Student: The target is a tetratricopeptide repeat protein: MIEKLMKVLEDGRDSPLLRFSIARTLAAAGQFEDAAHHLQEAIRQDPDYSAVWAELGECRARLGDDDGAIAAWVEGMSVALRRGDIQAKRQMEVRLRRLRSRALKGVR

The starting binder is an antibody Fv: VH: QVQLQQWGAGLLKPSETLSLTCAVYGGFLSGNTWSWIRQPPGKGLEWIGEISPSGSTNYNPSLKSRVTMSVDTSKNQFSLKVSSVTAADTAVYFCARFSLTLEGDEVWGKGTTVTVSS VL: QSVLTQPPSASGTPGQRVSISCSGSSSNPGYILVWWYQQLPGTAPKLLIFLNDQRPSGVPDRFSGSKSGTSASLAISGLRSEDEADYYCAAYDVFSKIRVFGTGTKVTVL

This is the structural model for those sequences.
């Protein structure tokens, strides 16, 4: 599964969608740092891919990198707004508020 | 309200190691990233780096080879070391928690003057 | 070698609007988040604007921030004598997580 996706990448068929698929598979396996690296590359290839920004924020939050998560979601909400995707924007807003609430209470 | 108190040796000789500590009151280290910033006399602000409670660091590339930061979660403190100081390291040093939250709740220490003699 | 360039000075008379620019050499402005600080002599910087255009509680709405392309701007409307200070932008790169302060602008109220 991940092996097949990595083989496609090794064969030089790199794309934002491939990077996103690899990252989601890695995140499902708890490998959030490796997932985040692929998501950053997906954004470099397509900075208007709002779902990738959302997943990057989630991976960073799961790693305890709260500032990195907030930054990714602030950019992701800007992308979602430019695309007219109000639902994605609101979903990232909810994630930001939840992260802030946990940080203020000191619960991780 | 969160408050930061900072201390350390204020007078150093060239080649010595600068060592500063910042204590957090009214809040927790956990859930936050903590920063050091300096300002030479009459000059602008320079970000030195940041540290998470897990010990992960991110340093200003121009200073990275000489900078080490650490946390002591049991004391609710974080610290800065700058090795091999010269007169160019003379500055007021601040600890801070920057606001990446939507509430703008940024906090700065009052500063510690560090002078590196000739 | 990220450098955030600000004009070294700006001035106005009471009641006027003053704008301070902040420009980076980065080609990826969508990856940069911006802060603005006021610094009075002998004190720590005070946050005026965070996350490009947000004001903390207690900062008057005559301070506003904006970001467009590779540039950010702080505007001070209704200029007052107590606004005479040094002002710094700061940027945060979303990928590298590196922060950089601007060169600073001295605002004088005439």
């Amino acid at each position: 599964m991940i092996e097949k996706l990595m083989k496609v990448l090794e064969d030089g068929r790199d794309s934002p969608l491939l990077r996103f698929s690899i990252a989601r598979t890695l995140a499902a396996a708890g490998q959030f740092e490796d997932a985040a690296h692929h998501l950053q590359e997906a954004i470099r290839q397509d900075p208007d891919y709002s779902a990738v920004w959302a997943e990057l924020g989630e991976c960073r939050a799961r790693l305890g990198d709260d500032d990195g998560a907030i930054a990714a979601w602030v950019e992701g909400m800007s992308v979602a707004l430019r695309r007219g995707d109000i639902q994605a924007k609101r979903q990232m807003e909810v994630r930001l508020r939840r992260l802030r609430s946990r940080a203020l209470k000191g619960v991780r | 309200q969160v408050q930061l108190q900072q201390w350390g040796a204020g007078l150093l000789k060239p080649s010595e190691t600068l060592s500063l500590t910042c204590a957090v009151y009214g809040g927790f280290l956990s859930g936050n990233t903590w920063s050091w910033i300096r300002q030479p006399p009459g000059k602008g602000l320079e970000w030195i780096g940041e540290i998470s409670p897990s010990g992960s660091t991110n340093y200003n590339p121009s200073l990275k080879s000489r900078v080490t930061m650490s946390v002591d979660t049991s004391k609710n403190q974080f610290s800065l070391k700058v090795s091999s100081v010269t007169a160019a390291d003379t500055a007021v040093y601040f600890c801070a928690r920057f606001s990446l939250t939507l509430e703008g709740d940024e906090v700065w220490g009052k500063g510690t003057t560090v002078t590196v003699s000739s | 070698q990220s450098v955030l360039t600000q004009p070294p000075s700006a001035s106005g008379t009471p009641g006027q609007r003053v704008s301070i620019s902040c420009s980076g050499s980065s080609s990826n402005p969508g990856y940069i988040l911006v802060w603005w600080y006021q610094q009075l002599p002998g004190t720590a910087p005070k946050l005026l604007i965070f996350l490009n255009d947000q004001r903390p509680s207690g900062v008057p709405d005559r301070f506003s921030g904006s970001k467009s392309g590779t540039s950010a701007s702080l505007a001070i409307s209704g200029l007052r004598s107590e606004d005479e200070a040094d002002y710094y932008c700061a940027a945060y790169d979303v990928f590298s997580k590196i922060r950089v302060f601007g060169t600073g602008t001295k605002v004088t109220v005439l």

Where do they meet?

Tutor: On a mostly helical surface, where the target's Ile43, Trp53, Ile70 and Ala71 lie among charged residues such as Arg60, Asp65, Asp67 and Arg100. Binder residues carry H: or L: for heavy or light chain, numbered sequentially along each; target residues have no prefix. All structures and outcomes here are computed, not measured.

Student: The first trial changes H:Thr101, which rests against Arg100, to Glu. What happens?

Tutor: Computed binding goes down, so the start remains the working design. Glutamate only grazes Ile70, Ala103 and Arg108, apparently giving up the Arg100 contact without finding a charge partner.

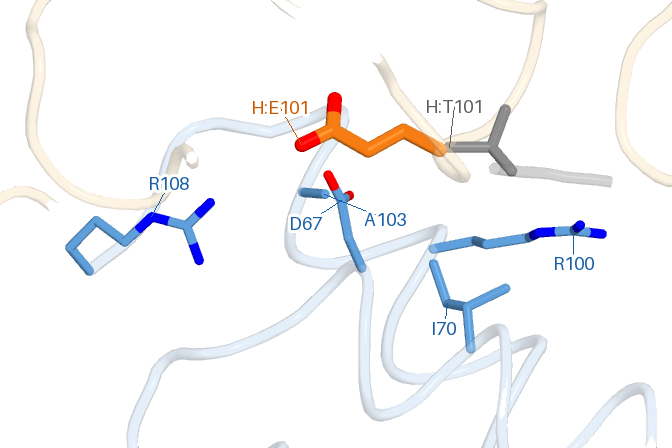
H:Thr101 to Glu, with the old side chain gray, the new one orange, and target residues including Arg100 blue. Throughout, dashed lines are the polar contacts of just the one model drawn; some don't hold up in repeat predictions, and the text doesn't count them.

Student: L:Tyr92 sits against Ala71. What about Thr?

Tutor: That is a large predicted loss, and the binder cannot be placed reliably. Threonine may be too short to fill the space over the small alanine.

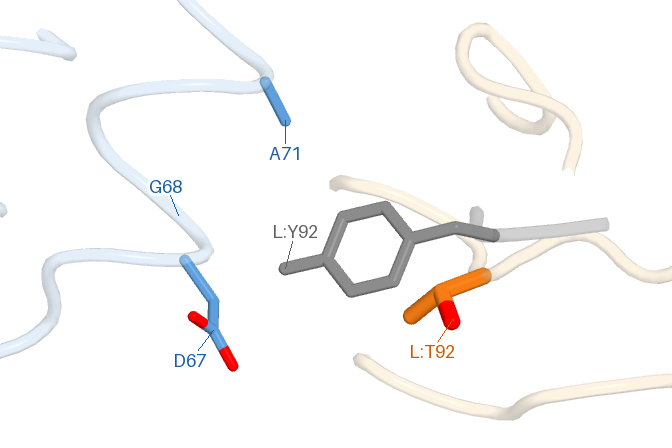
L:Tyr92 to Thr, beside Asp67, Gly68 and Ala71.

Student: Next come H:Gly31 to Glu, L:Tyr31 to Trp and L:Arg99 to Ile. The glycine skims Asp66, Ala103 and Arg108, the tyrosine meets Ile43, Pro47 and Trp53, and the arginine has no lasting contact.

Tutor: This variant is far less likely to bind, by the model, and no dependable complex emerges. Glutamate might repel Asp66, or tryptophan might crowd its patch, but their effects cannot be separated.

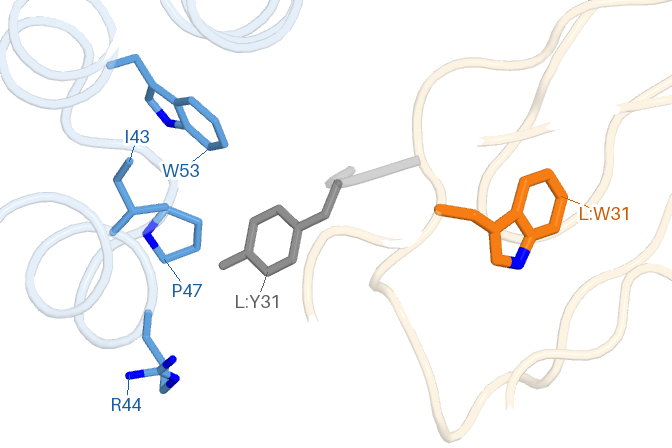
L:Tyr31 to Trp, overlaid on the earlier pose near Ile43, Pro47 and Trp53.

Student: What about H:Thr101 to Asp, beside Arg100, with L:Tyr31 to Gly, at that Trp53 patch?

Tutor: Computed binding holds about level, and neither is kept. Aspartate forms a salt bridge with Arg100, and H:Glu103 gains one with Arg97, while glycine hardly reaches Trp53. The new charge pairs may offset the lost ring.

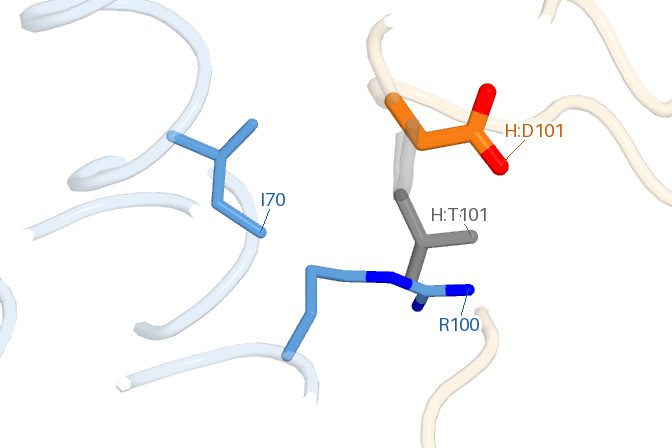
H:Thr101 to Asp, with Ile70 and Arg100.

Student: Back over Ala71, how does L:Tyr92 to Leu fare?

Tutor: It gives a predicted loss. Leucine only brushes Ala71. Taken with the threonine result, this suggests that the ring's reach matters, and being hydrophobic is not enough.

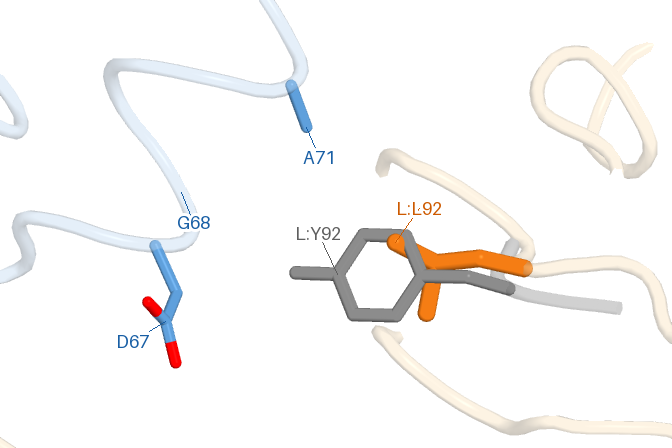
L:Tyr92 to Leu, near Asp67, Gly68 and Ala71.

Student: H:Thr33 lightly touches Asp67. Suppose it becomes Arg?

Tutor: Computed binding drops steeply, leaving no trustworthy structure. Although the charges are complementary, arginine may be too bulky here.

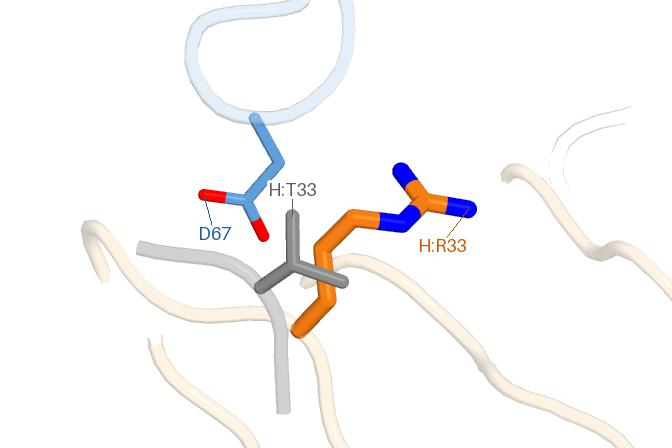
H:Thr33 to Arg, with Asp67.

Student: And L:Gly30 to Ser with L:Phe50 to Val? Neither consistently touches the target.

Tutor: The pair is less likely to bind, by the model. The new residues make no steady contact either, so the contacts leave this unexplained.

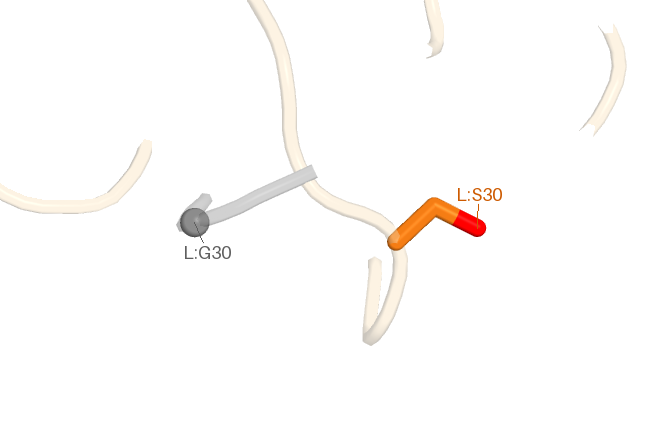
L:Gly30 to Ser, with the old binder overlaid on the new pose and no target residue close enough to draw.

Student: L:Phe95 lies against Gln40, Ile43 and Trp53. What does Leu do?

Tutor: Computed binding goes up, and this becomes the working design. Leucine meets Ile43, Arg44 and Trp53, its backbone hydrogen-bonds to Arg60, and L:Val94 now reaches Trp53. The smaller side chain probably lets the loop settle closer.

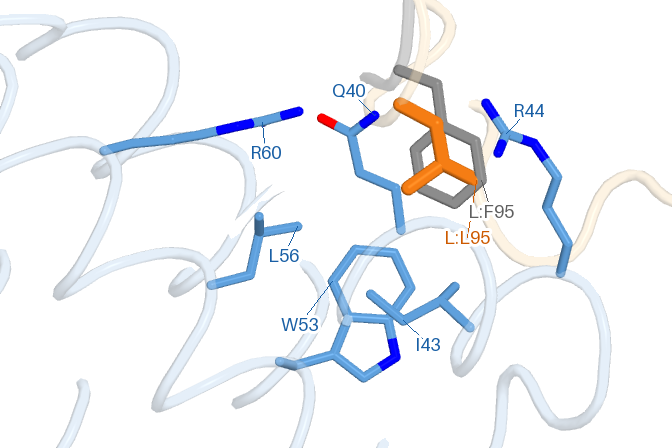
L:Phe95 to Leu, among Gln40, Ile43, Arg44, Trp53 and Arg60.

Student: Now L:Gly30 to Asp, L:Tyr31 to Phe and L:Leu95 to Phe. The glycine grazes Glu75, the tyrosine leans on Trp53, and the leucine has the contacts just described.

Tutor: Together they bring a large predicted loss, with no reliable placement. Undoing the leucine probably costs something, and aspartate may repel Glu75, but each share is unknown.

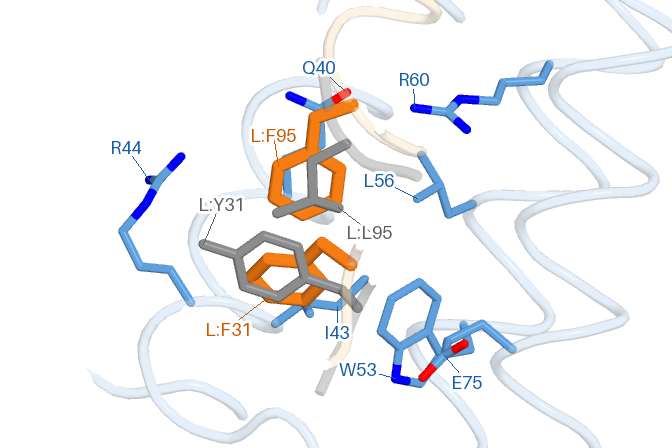
L:Leu95 to Phe and L:Tyr31 to Phe, with Ile43, Trp53, Arg60 and Glu75.

Student: What about H:Gly31 to Arg, H:Thr33 to Asn and L:Gly30 to Tyr? Beforehand, H:Gly31 skims Asp66 and Arg108, H:Thr33 touches Asp67 and bonds to it through its own backbone, and L:Gly30 grazes Glu75.

Tutor: The result is a predicted gain, and all three join the working design. Arginine lies against Ala103 and hydrogen-bonds to its backbone. Asparagine keeps the Asp67 hydrogen bond and adds one to Asp65, while tyrosine covers Pro47 and Arg82. The broader interface likely helps, though no single replacement can take the credit.

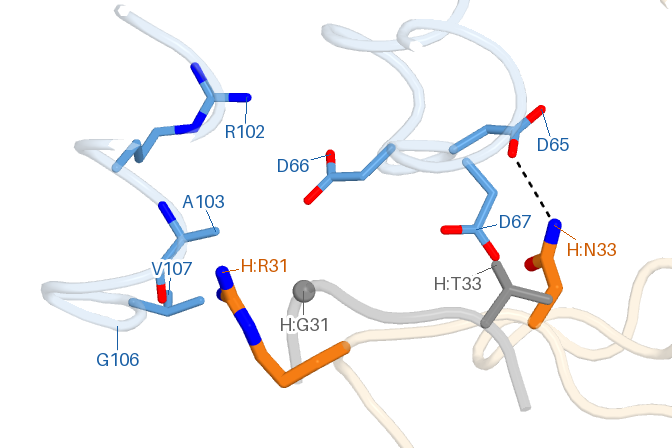
H:Gly31 to Arg and H:Thr33 to Asn, near Asp65, Asp66, Asp67 and Ala103.

Student: Then H:Phe28 to Ser with L:Val94 to Ile? The phenylalanine has no stable contact; the valine touches Trp53, Ala71 and Ala72, its backbone bonded to Arg60.

Tutor: Predicted binding is essentially unchanged, so the working design stands. Serine also lacks a partner. Isoleucine trades Ala72 for Glu75 and keeps the rest, which looks like an even exchange, even with H:Arg31 adding a bond to Ala61's backbone.

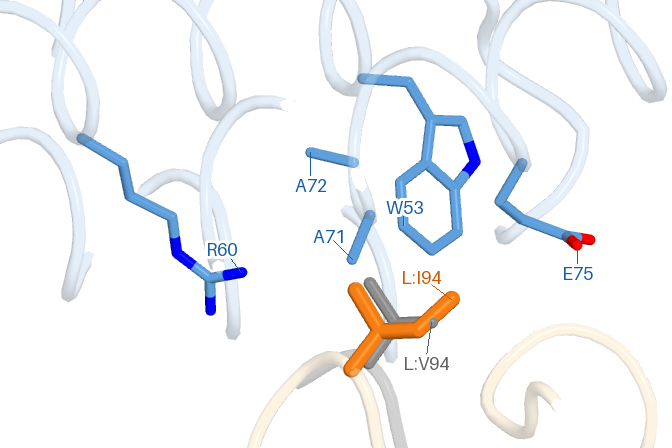
L:Val94 to Ile, among Trp53, Arg60, Ala71, Ala72 and Glu75.

Student: L:Lys97 forms a salt bridge with Asp65 but presses against the similarly charged Arg60. What happens with His?

Tutor: Computed binding goes down. Histidine makes only glancing contact with Arg60, Asp65 and Gly68. Losing the salt bridge seems to outweigh both the eased repulsion and new hydrogen bonds from H:Arg31 and H:Asn32.

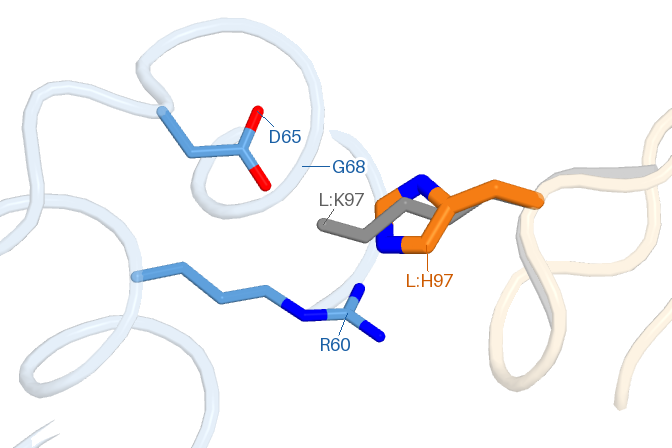
L:Lys97 to His, with Arg60, Asp65 and Gly68.

Student: How about H:Leu100 to Phe with L:Asp53 to Asn? The leucine rests on Asp67, and the aspartate has no regular target partner.

Tutor: This pair is more likely to bind, by the model, and both are carried forward. Phenylalanine spans Asp67, Ile70 and Ala71, and L:Tyr31 picks up Glu75. Asparagine makes no steady contact, so the ring is the likelier cause, though this trial cannot separate them.

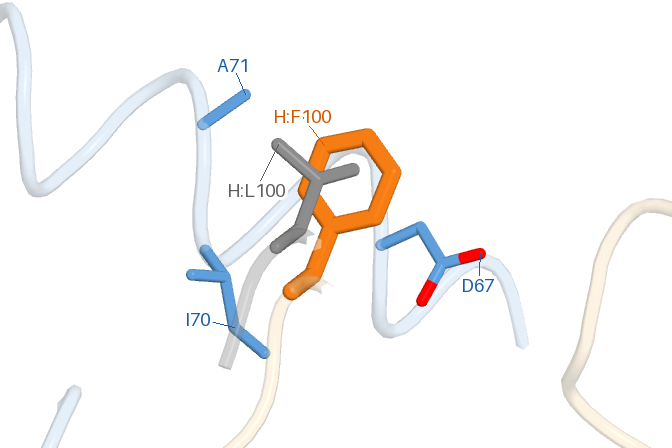
H:Leu100 to Phe, beside Asp67, Ile70 and Ala71.

Student: And changing H:Phe100 to Val, over Asp67, Ile70 and Ala71?

Tutor: A predicted loss follows. Valine retains only Asp67, and L:Lys67 loses its salt bridge with Glu75. This single replacement supports the idea that the ring's reach matters.

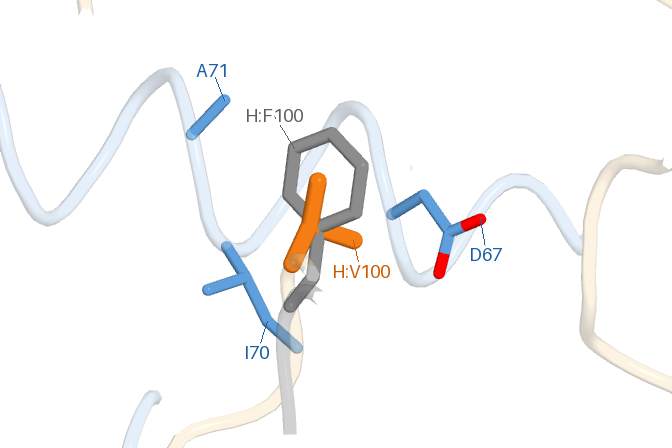
H:Phe100 to Val, with Asp67, Ile70 and Ala71.

Student: What of L:Tyr30 to Phe, L:Asp93 to Asn and L:Ile98 to Val? Only the tyrosine has steady contacts, with Pro47 and Arg82.

Tutor: Computed binding stays about the same, and none is kept. Phenylalanine merely brushes Glu75, the other two remain without partners, and L:Tyr31 gains Ile43, perhaps compensating.

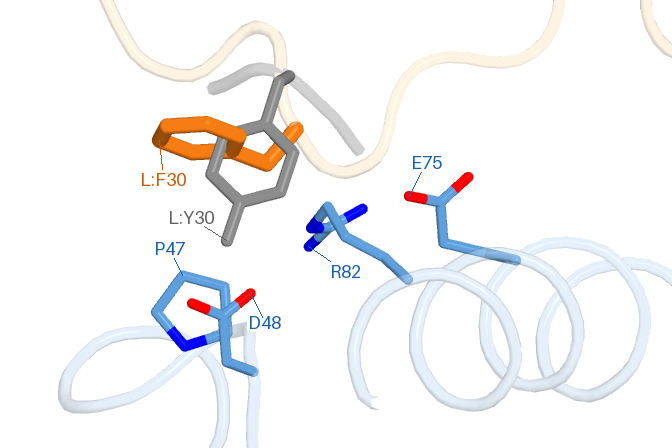
L:Tyr30 to Phe, near Pro47, Asp48, Glu75 and Arg82.

Student: Which design ranks highest overall?

Tutor: The one carrying H:Arg31, H:Asn33, H:Phe100, L:Tyr30, L:Asn53 and L:Leu95, with a confidently modelled interface and a large predicted gain over the start: VH: QVQLQQWGAGLLKPSETLSLTCAVYGGFLSRNNWSWIRQPPGKGLEWIGEISPSGSTNYNPSLKSRVTMSVDTSKNQFSLKVSSVTAADTAVYFCARFSFTLEGDEVWGKGTTVTVSS VL: QSVLTQPPSASGTPGQRVSISCSGSSSNPYYILVWWYQQLPGTAPKLLIFLNNQRPSGVPDRFSGSKSGTSASLAISGLRSEDEADYYCAAYDVLSKIRVFGTGTKVTVL

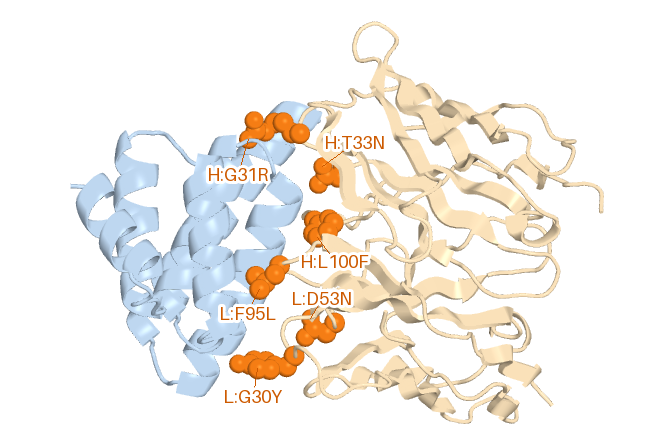
The final complex, with the target pale blue, the binder pale orange and side chains that differ from the start as orange spheres.

Student: So what does this target want from a binder?

Tutor: The predictions favor aromatic rings at H:100 and L:92, over Ala71, and aliphatic side chains at L:94 and L:95, touching Trp53 while their backbones bond to Arg60. Valine or isoleucine appears to serve at L:94, and leucine outranks phenylalanine at L:95.

Around that core, they favor partners for the acidic residues, most clearly L:Lys97 for Asp65. In the final model, H:Asn33 also bonds to Asp65, L:Lys67 pairs with Glu75, and H:Arg31 pairs with Asp66 despite nearby Arg102. L:Tyr30 and L:Tyr31 cover Pro47, though their individual worth is less certain.

The predictions argue against shrinking the rings at H:100 or L:92, giving up the L:Lys97 salt bridge, or placing arginine at H:33 or glutamate at H:101. An opposite charge nearby seems useful only when the side chain also fits.